Interviewer: What chemical problem does this site pose?

Designer: The target is a PemK-like, MazF-like toxin from a Salimicrobium type II toxin-antitoxin system. A helix studded with arginines runs beside hydrophobic strand and loop residues, so our nanobody must cover a greasy surface while accommodating the charges next to it. The structures, and every verdict on whether binding rises, falls or holds, are computed rather than measured.

Interviewer: The target sequence is: MQVGHLYELLFPYEEKQGGSRRPVFILAVNTEQHNALGLKITHSGPTYNHPYRYRVQDWSHANLDEGSHIQYDRYKRYDNQTLRSRGVLSERDYREIARLFTRYHLL

The starting nanobody, numbered sequentially along its chain, is: DVQLQESGGGLVQAGGSLRLSCAASGSVDSLIVMGWWRQAPGKEREFVARILDGRSTALADSVKGRFTISIDSAENTLALQMNRLKPEDTAVYYCFAFDKRFYWGQGTQVTVSS

Predicted structure:
């Protein structure tokens, strides 16, 4: 898996067991532990109960629909896998989501 | 790729001070995050401090009021000023950076004797 790319991956539900397969954005890769840090893509914008969502600006470049958001208060670590990329964020979208993520998680 | 090298570790008595430095091969002002983690013997690596975009700082609760993180753009270094050191601060201190990947230094030993 490559930094800045999107993959179809299982992402856990917040309130129940299981998860759904959905676009997951790879923010970072840990080469020593062979894993990747993934963030969920959703069409739901920020709300009072879910404020930590970044609206993708260059959505067409990333092969996403307009109104796609990245949720940055949750993440999942994935074992590094050979998967087909379904898109890649623009540099400006990557830098902004990385800034928001690291600010929230104190990385 | 960014290369990180720590310096300034050593032995100090409790109540003393040390200043750690981290040299980076790229511009420190262009990195999204720089910071410090530490690992004491037999413990997991723990967060100490970070600076976001060279401006916004955060520190772990255990070091607030005692440690200060800063960037020196002229020297192209990240610094950690450690005051009022305690034996519990004894650890290997790692410089880290994030910009698309996590980068780690090799670590510098800090030992605080009572």
């Amino acid at each position: 898996m490559q930094v800045g790319h999107l993959y179809e991956l299982l992402f856990p539900y917040e309130e129940k067991q299981g998860g759904s397969r959905r676009p997951v954005f790879i923010l970072a890769v840990n080469t020593e532990q062979h894993n990747a840090l993934g963030l969920k893509i959703t069409h739901s914008g920020p709300t009072y109960n879910h404020p930590y969502r970044y609206r993708v600006q260059d959505w067409s470049h990333a092969n996403l629909d307009e109104g796609s958001h990245i949720q940055y208060d949750r993440y999942k670590r994935y074992d590094n896998q050979t998967l087909r990329s379904r898109g890649v964020l623009s540099e400006r979208d990557y830098r902004e989501i990385a800034r928001l993520f690291t600010r929230y998680h104190l990385l | 790729d960014v290369q990180l090298q720590e310096s300034g570790g050593g032995l100090v008595q409790a109540g003393g001070s040390l200043r750690l430095s981290c040299a980076a091969s790229g511009s420190v002002d262009s990195l999204i995050v720089m910071g410090w983690w530490r690992q004491a013997p037999g413990k997991e690596r723990e967060f100490v401090a970070r600076i976001l975009d060279g401006r916004s700082t955060a520190l772990a609760d255990s070091v607030k009021g005692r440690f200060t993180i800063s960037i020196d753009s002229a020297e192209n270094t990240l610094a950690l000023q450690m005051n009022r050191l305690k034996p519990e601060d004894t650890a290997v201190y790692y410089c880290f950076a994030f910009d698309k990947r996590f980068y780690w230094g090799q670590g510098t030993q800090v030992t605080v004797s009572s």

Each mutant is compared with the parent, the best design so far. What does S56E in CDR2 do?

Designer: It is predicted to bind more tightly and becomes the parent. Serine has no lasting contact, whereas glutamate lies against the target's R103 and forms a salt bridge, probably thanks to its reach and negative charge. The binder's R50 also gains a hydrogen bond to the backbone of target L106, and its L52 and A58 gain packing, while F96 and F98 lose some.

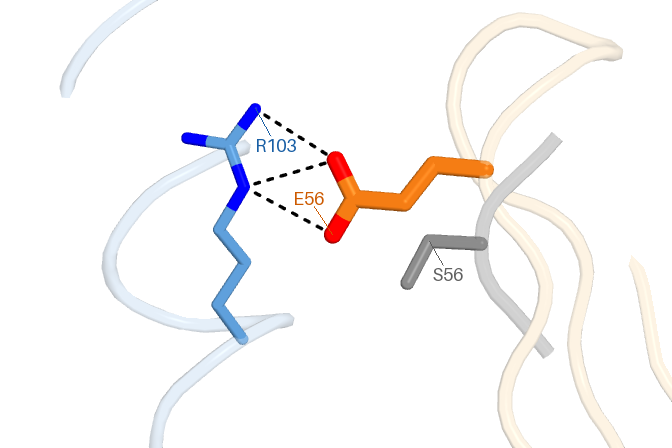
S56E near target R103, with the old side chain in gray, the new one in orange and target residues in blue. The close-ups each come from a single predicted structure, whose polar contacts are dashed; the description keeps to bonds found in a majority of the models.

Interviewer: And R50S, also in CDR2?

Designer: That is a large predicted loss. Arginine rests on target T102 and supplies that hydrogen bond to L106. Serine is too short to do the same, but the mutant has no reliably modelled placement, so the cause is uncertain.

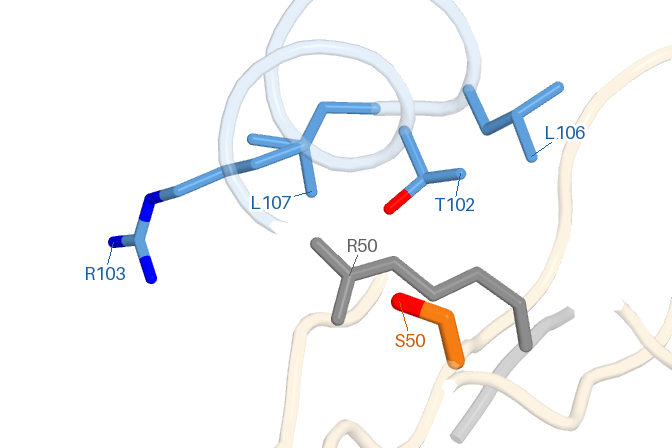
R50S with target T102, R103, L106 and L107.

Interviewer: What about L31F in CDR1?

Designer: Predicted binding is essentially unchanged. Neither leucine nor phenylalanine keeps hold of the target, so the ring seems to have nothing to press against. The parent stays.

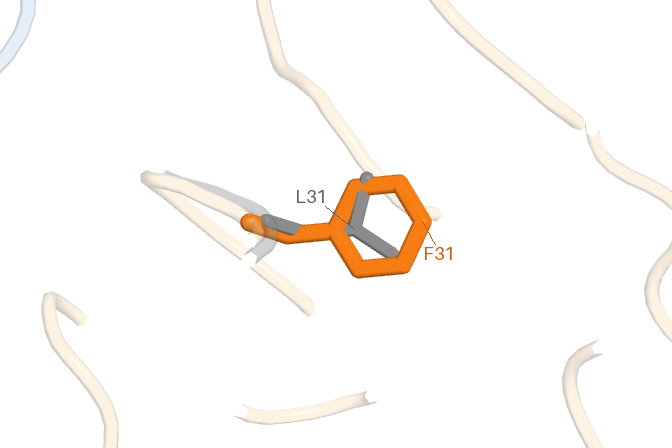
L31F, with no target residue close enough to draw.

Interviewer: How does F96I in CDR3 fare?

Designer: The modelled interaction gets weaker. Phenylalanine sits against target L106, but isoleucine makes no stable contact, and the binder's A58 loses target L107 too. Hydrophobicity alone seems insufficient without the ring's reach.

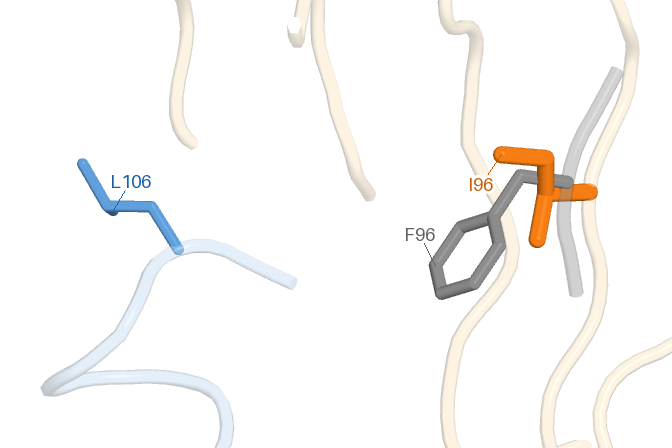
F96I beside target L106.

Interviewer: What happens with R50W?

Designer: It is strongly disfavored by the calculation. Tryptophan replaces the flexible arginine that touches target T102 and L106, and no dependable binding arrangement emerges. A rigid double ring may fit poorly here, though bulk cannot explain the serine result.

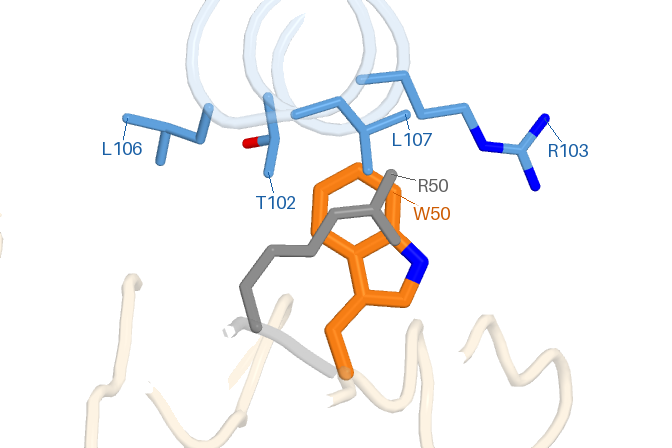
R50W with target T102, R103, L106 and L107.

Interviewer: And A58F in CDR2?

Designer: The calculation rates it level with the parent, so we leave it behind. Alanine touches target L107, while phenylalanine meets L106 instead. Meanwhile the binder's F47 loses its packing on L106, R50 its hydrogen bond, and E56 its packing on target R103. The gain and losses may cancel.

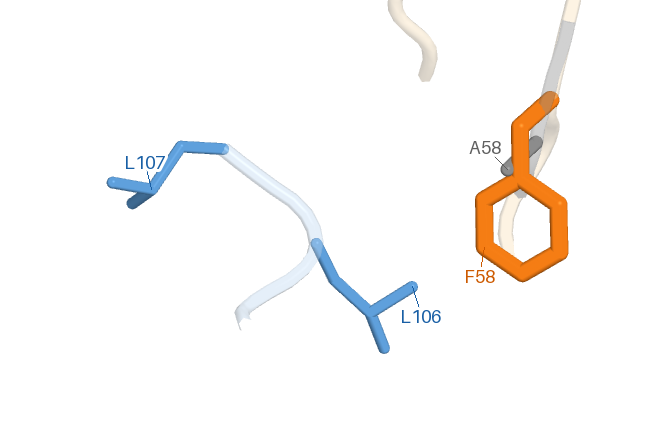
A58F near target L106 and L107.

Interviewer: What does E56I do?

Designer: It is expected to be a weaker binder. Glutamate's packing and salt bridge with target R103 disappear, and isoleucine, with no charge to offer, finds no steady partner. The binder's R50 hydrogen bond goes too, and F98 replaces L52 against target T102.

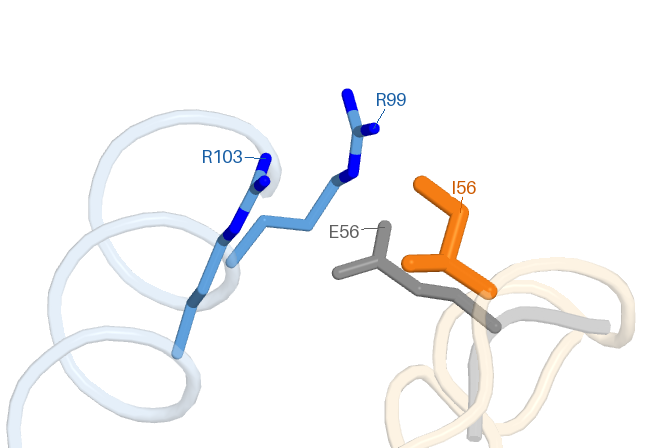
E56I with target R99 and R103.

Interviewer: And L59H, further along CDR2?

Designer: There is no appreciable predicted change, and the parent stands. Leucine only grazes target L107 and histidine makes no persistent contact, which suggests a position peripheral to the interface.

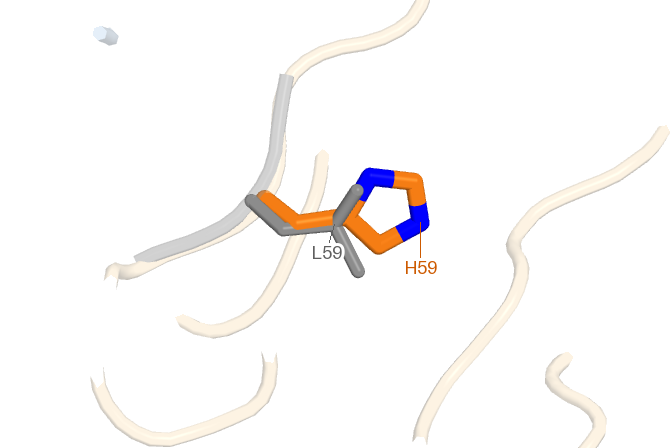
L59H, with no target residue within drawing range.

Interviewer: What about D99Y in CDR3?

Designer: It brings a large predicted gain and joins S56E in the parent. The aspartate, salt-bridged to target R95 in the starting design, by now hardly touches it. Tyrosine packs against target Y94 and hydrogen-bonds to E91, and the binder's K100 gains a backbone-to-backbone hydrogen bond with target V29. A ring tipped with a hydroxyl plausibly suits this spot because it serves both an aromatic and an acidic neighbor.

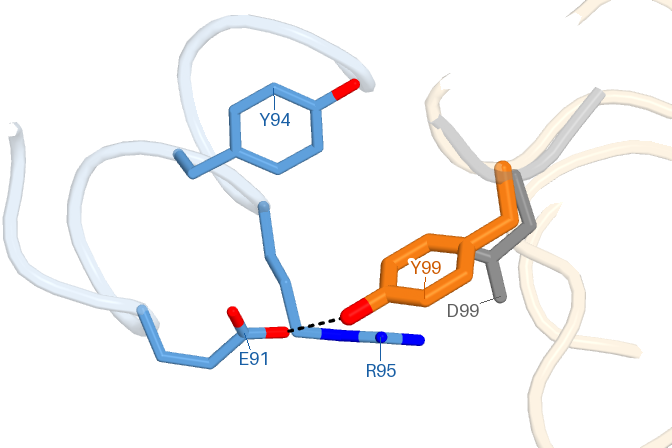
D99Y with target E91, Y94 and R95.

Interviewer: How does L52E in CDR2 compare?

Designer: Modelled binding stays about the same, so we keep leucine, which lies across target R99, T102 and R103. Glutamate retains R99 and forms a salt bridge with R103, but both it and the binder's V33 lose T102. The binder's R50 also sits close to R103, positive beside positive. These costs may offset the new bridge.

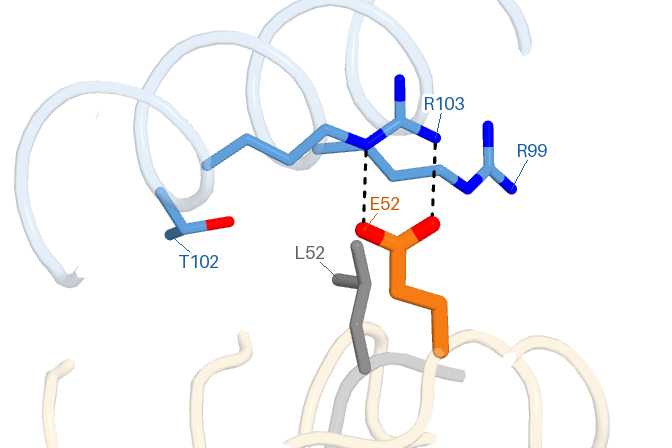
L52E with target R99, T102 and R103.

Interviewer: And I32H in CDR1?

Designer: It is predicted to bind more weakly. Isoleucine packs against target R95, whereas histidine merely brushes R95 and R99, although the binder's Y99 picks up contact with R95. An arginine has a hydrocarbon stem, which a branched nonpolar side chain probably fits better than a polar ring does.

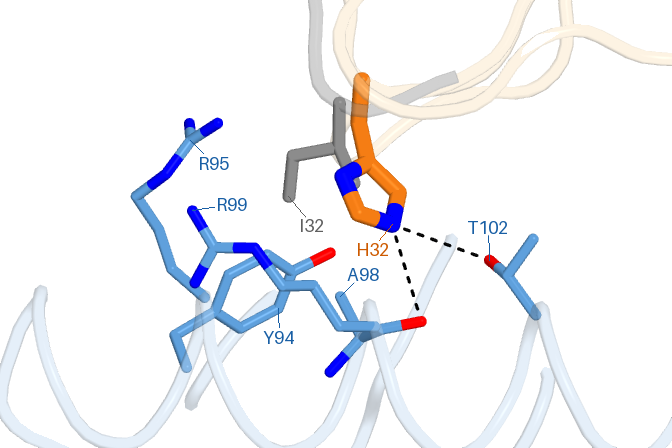
I32H with target Y94, R95, A98, R99 and T102.

Interviewer: What comes of E56F?

Designer: The calculation disfavors it. The salt bridge to target R103 is gone, and although aromatic rings can stack on arginine, this one settles against nothing. The binder's L52 also loses R103, while its R50 lies near that like charge.

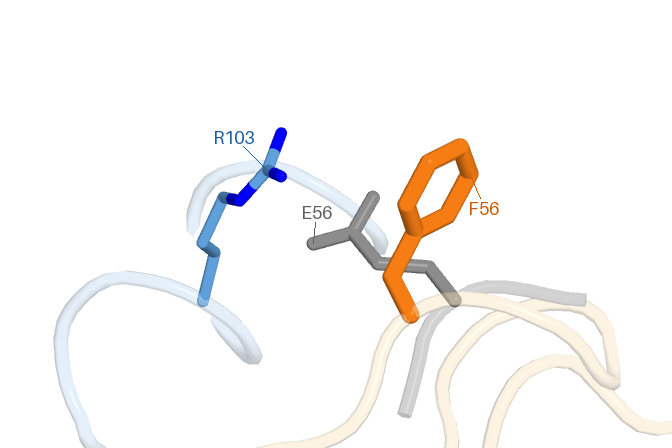
E56F beside target R103.

Interviewer: And I32D?

Designer: The modelled interaction gets much weaker. Isoleucine's packing on target R95 is removed, and the mutant cannot be placed with confidence. Nearby arginines might seem to invite an acid, but I infer that this position needs nonpolar surface more than complementary charge.

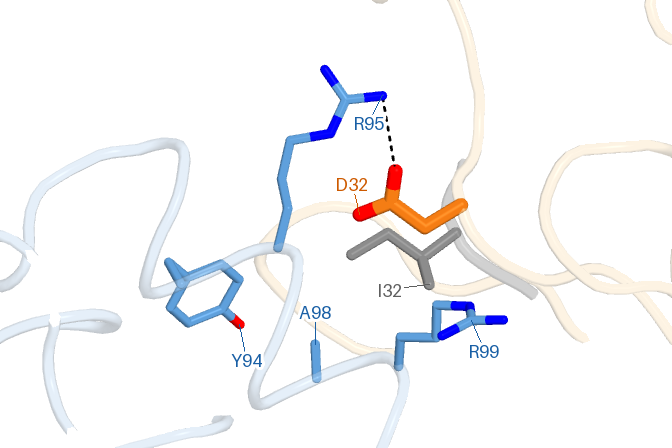
I32D with target Y94, R95, A98 and R99.

Interviewer: What does R50N do?

Designer: It is expected to be a stronger binder, and we carry it forward with S56E and D99Y. In this parent, arginine only skims target T102, R103, L106 and L107, and asparagine lightly touches T102 and L107. The gains lie elsewhere: the binder's I32 meets target A98, framework W37 meets L107, and F96 shifts from L106 to L107.

A medium-sized neutral side chain may let those neighbors settle where serine is too small and tryptophan too large. Those two were tested before D99Y, however, when arginine was more engaged, so the comparison is imperfect.

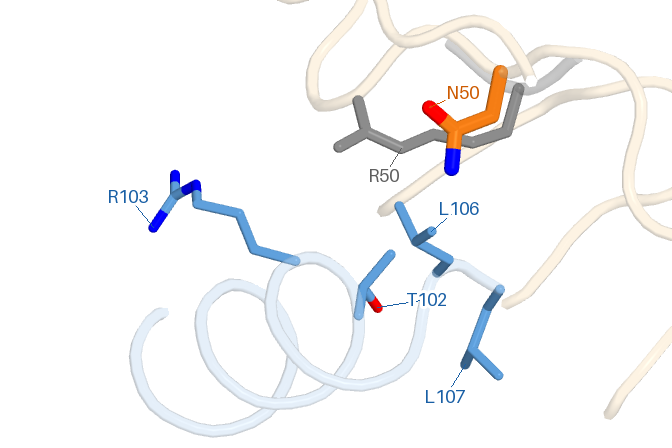
R50N with target T102, R103, L106 and L107.

Interviewer: How about I32S?

Designer: It is expected to be a far weaker binder. Isoleucine now covers target R95, A98 and R99, while serine yields no trustworthy model of the complex. As with histidine and aspartate, lost nonpolar packing is the likely explanation.

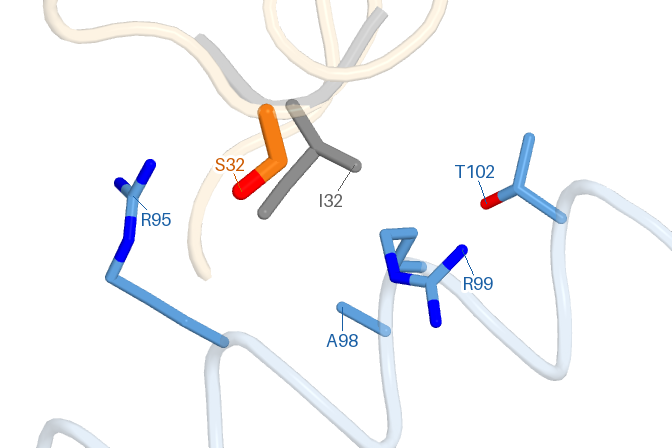
I32S with target R95, A98, R99 and T102.

Interviewer: And E56D?

Designer: That is a predicted loss. Aspartate keeps the salt bridge with target R103 but loses glutamate's packing against it. The binder's F98 gains target T102 and F102 gains L107, without making up the difference. Glutamate's extra methylene appears to matter alongside its charge.

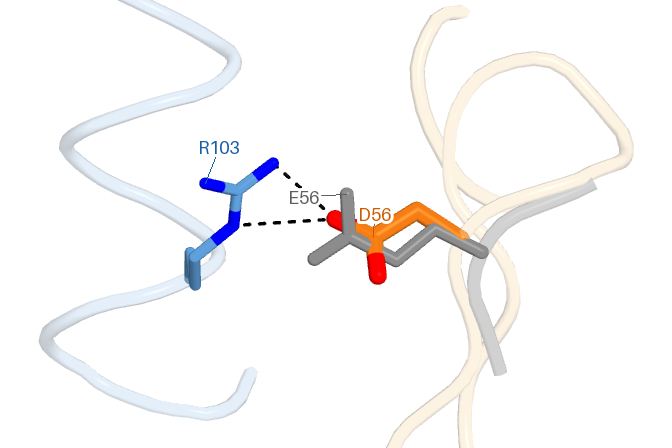
E56D beside target R103.

Interviewer: Which design comes out best overall?

Designer: R50N/S56E/D99Y, which has a confidently modelled interface and is predicted to bind much more tightly than the start.

Its sequence is: DVQLQESGGGLVQAGGSLRLSCAASGSVDSLIVMGWWRQAPGKEREFVANILDGRETALADSVKGRFTISIDSAENTLALQMNRLKPEDTAVYYCFAFYKRFYWGQGTQVTVSS

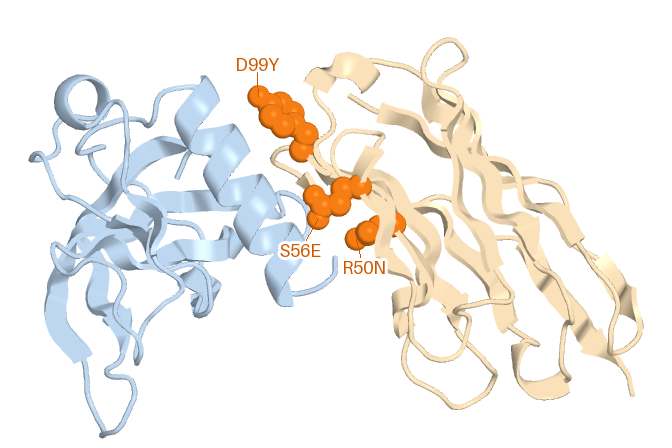
The whole final complex, with the target in pale blue, the binder in pale orange and side chains that differ from the start as orange spheres.

Interviewer: So what does this target want from a binder?

Designer: Along the helix, the predictions favor nonpolar packing at binder position 32, where isoleucine covers target R95, A98 and R99. They favor glutamate at 56, long enough both to lie against target R103 and to pair with it, and tyrosine at 99 to engage target E91 and Y94. At 50 they prefer asparagine among the residues tried, apparently for what it allows its neighbors to do. At 96 they prefer phenylalanine, which meets target L107 along with the binder's W37, F47 and F98.

The binder's D53 pairs with target R95 and R99, K100 makes backbone hydrogen bonds, and F102 rests on target A28 and L37, but no edit tests these. The substitutions at 31, 52, 58 and 59 make little predicted difference. The calculations argue against polar replacements at 32, hydrophobic or shorter side chains at 56, isoleucine at 96, and serine or tryptophan at 50.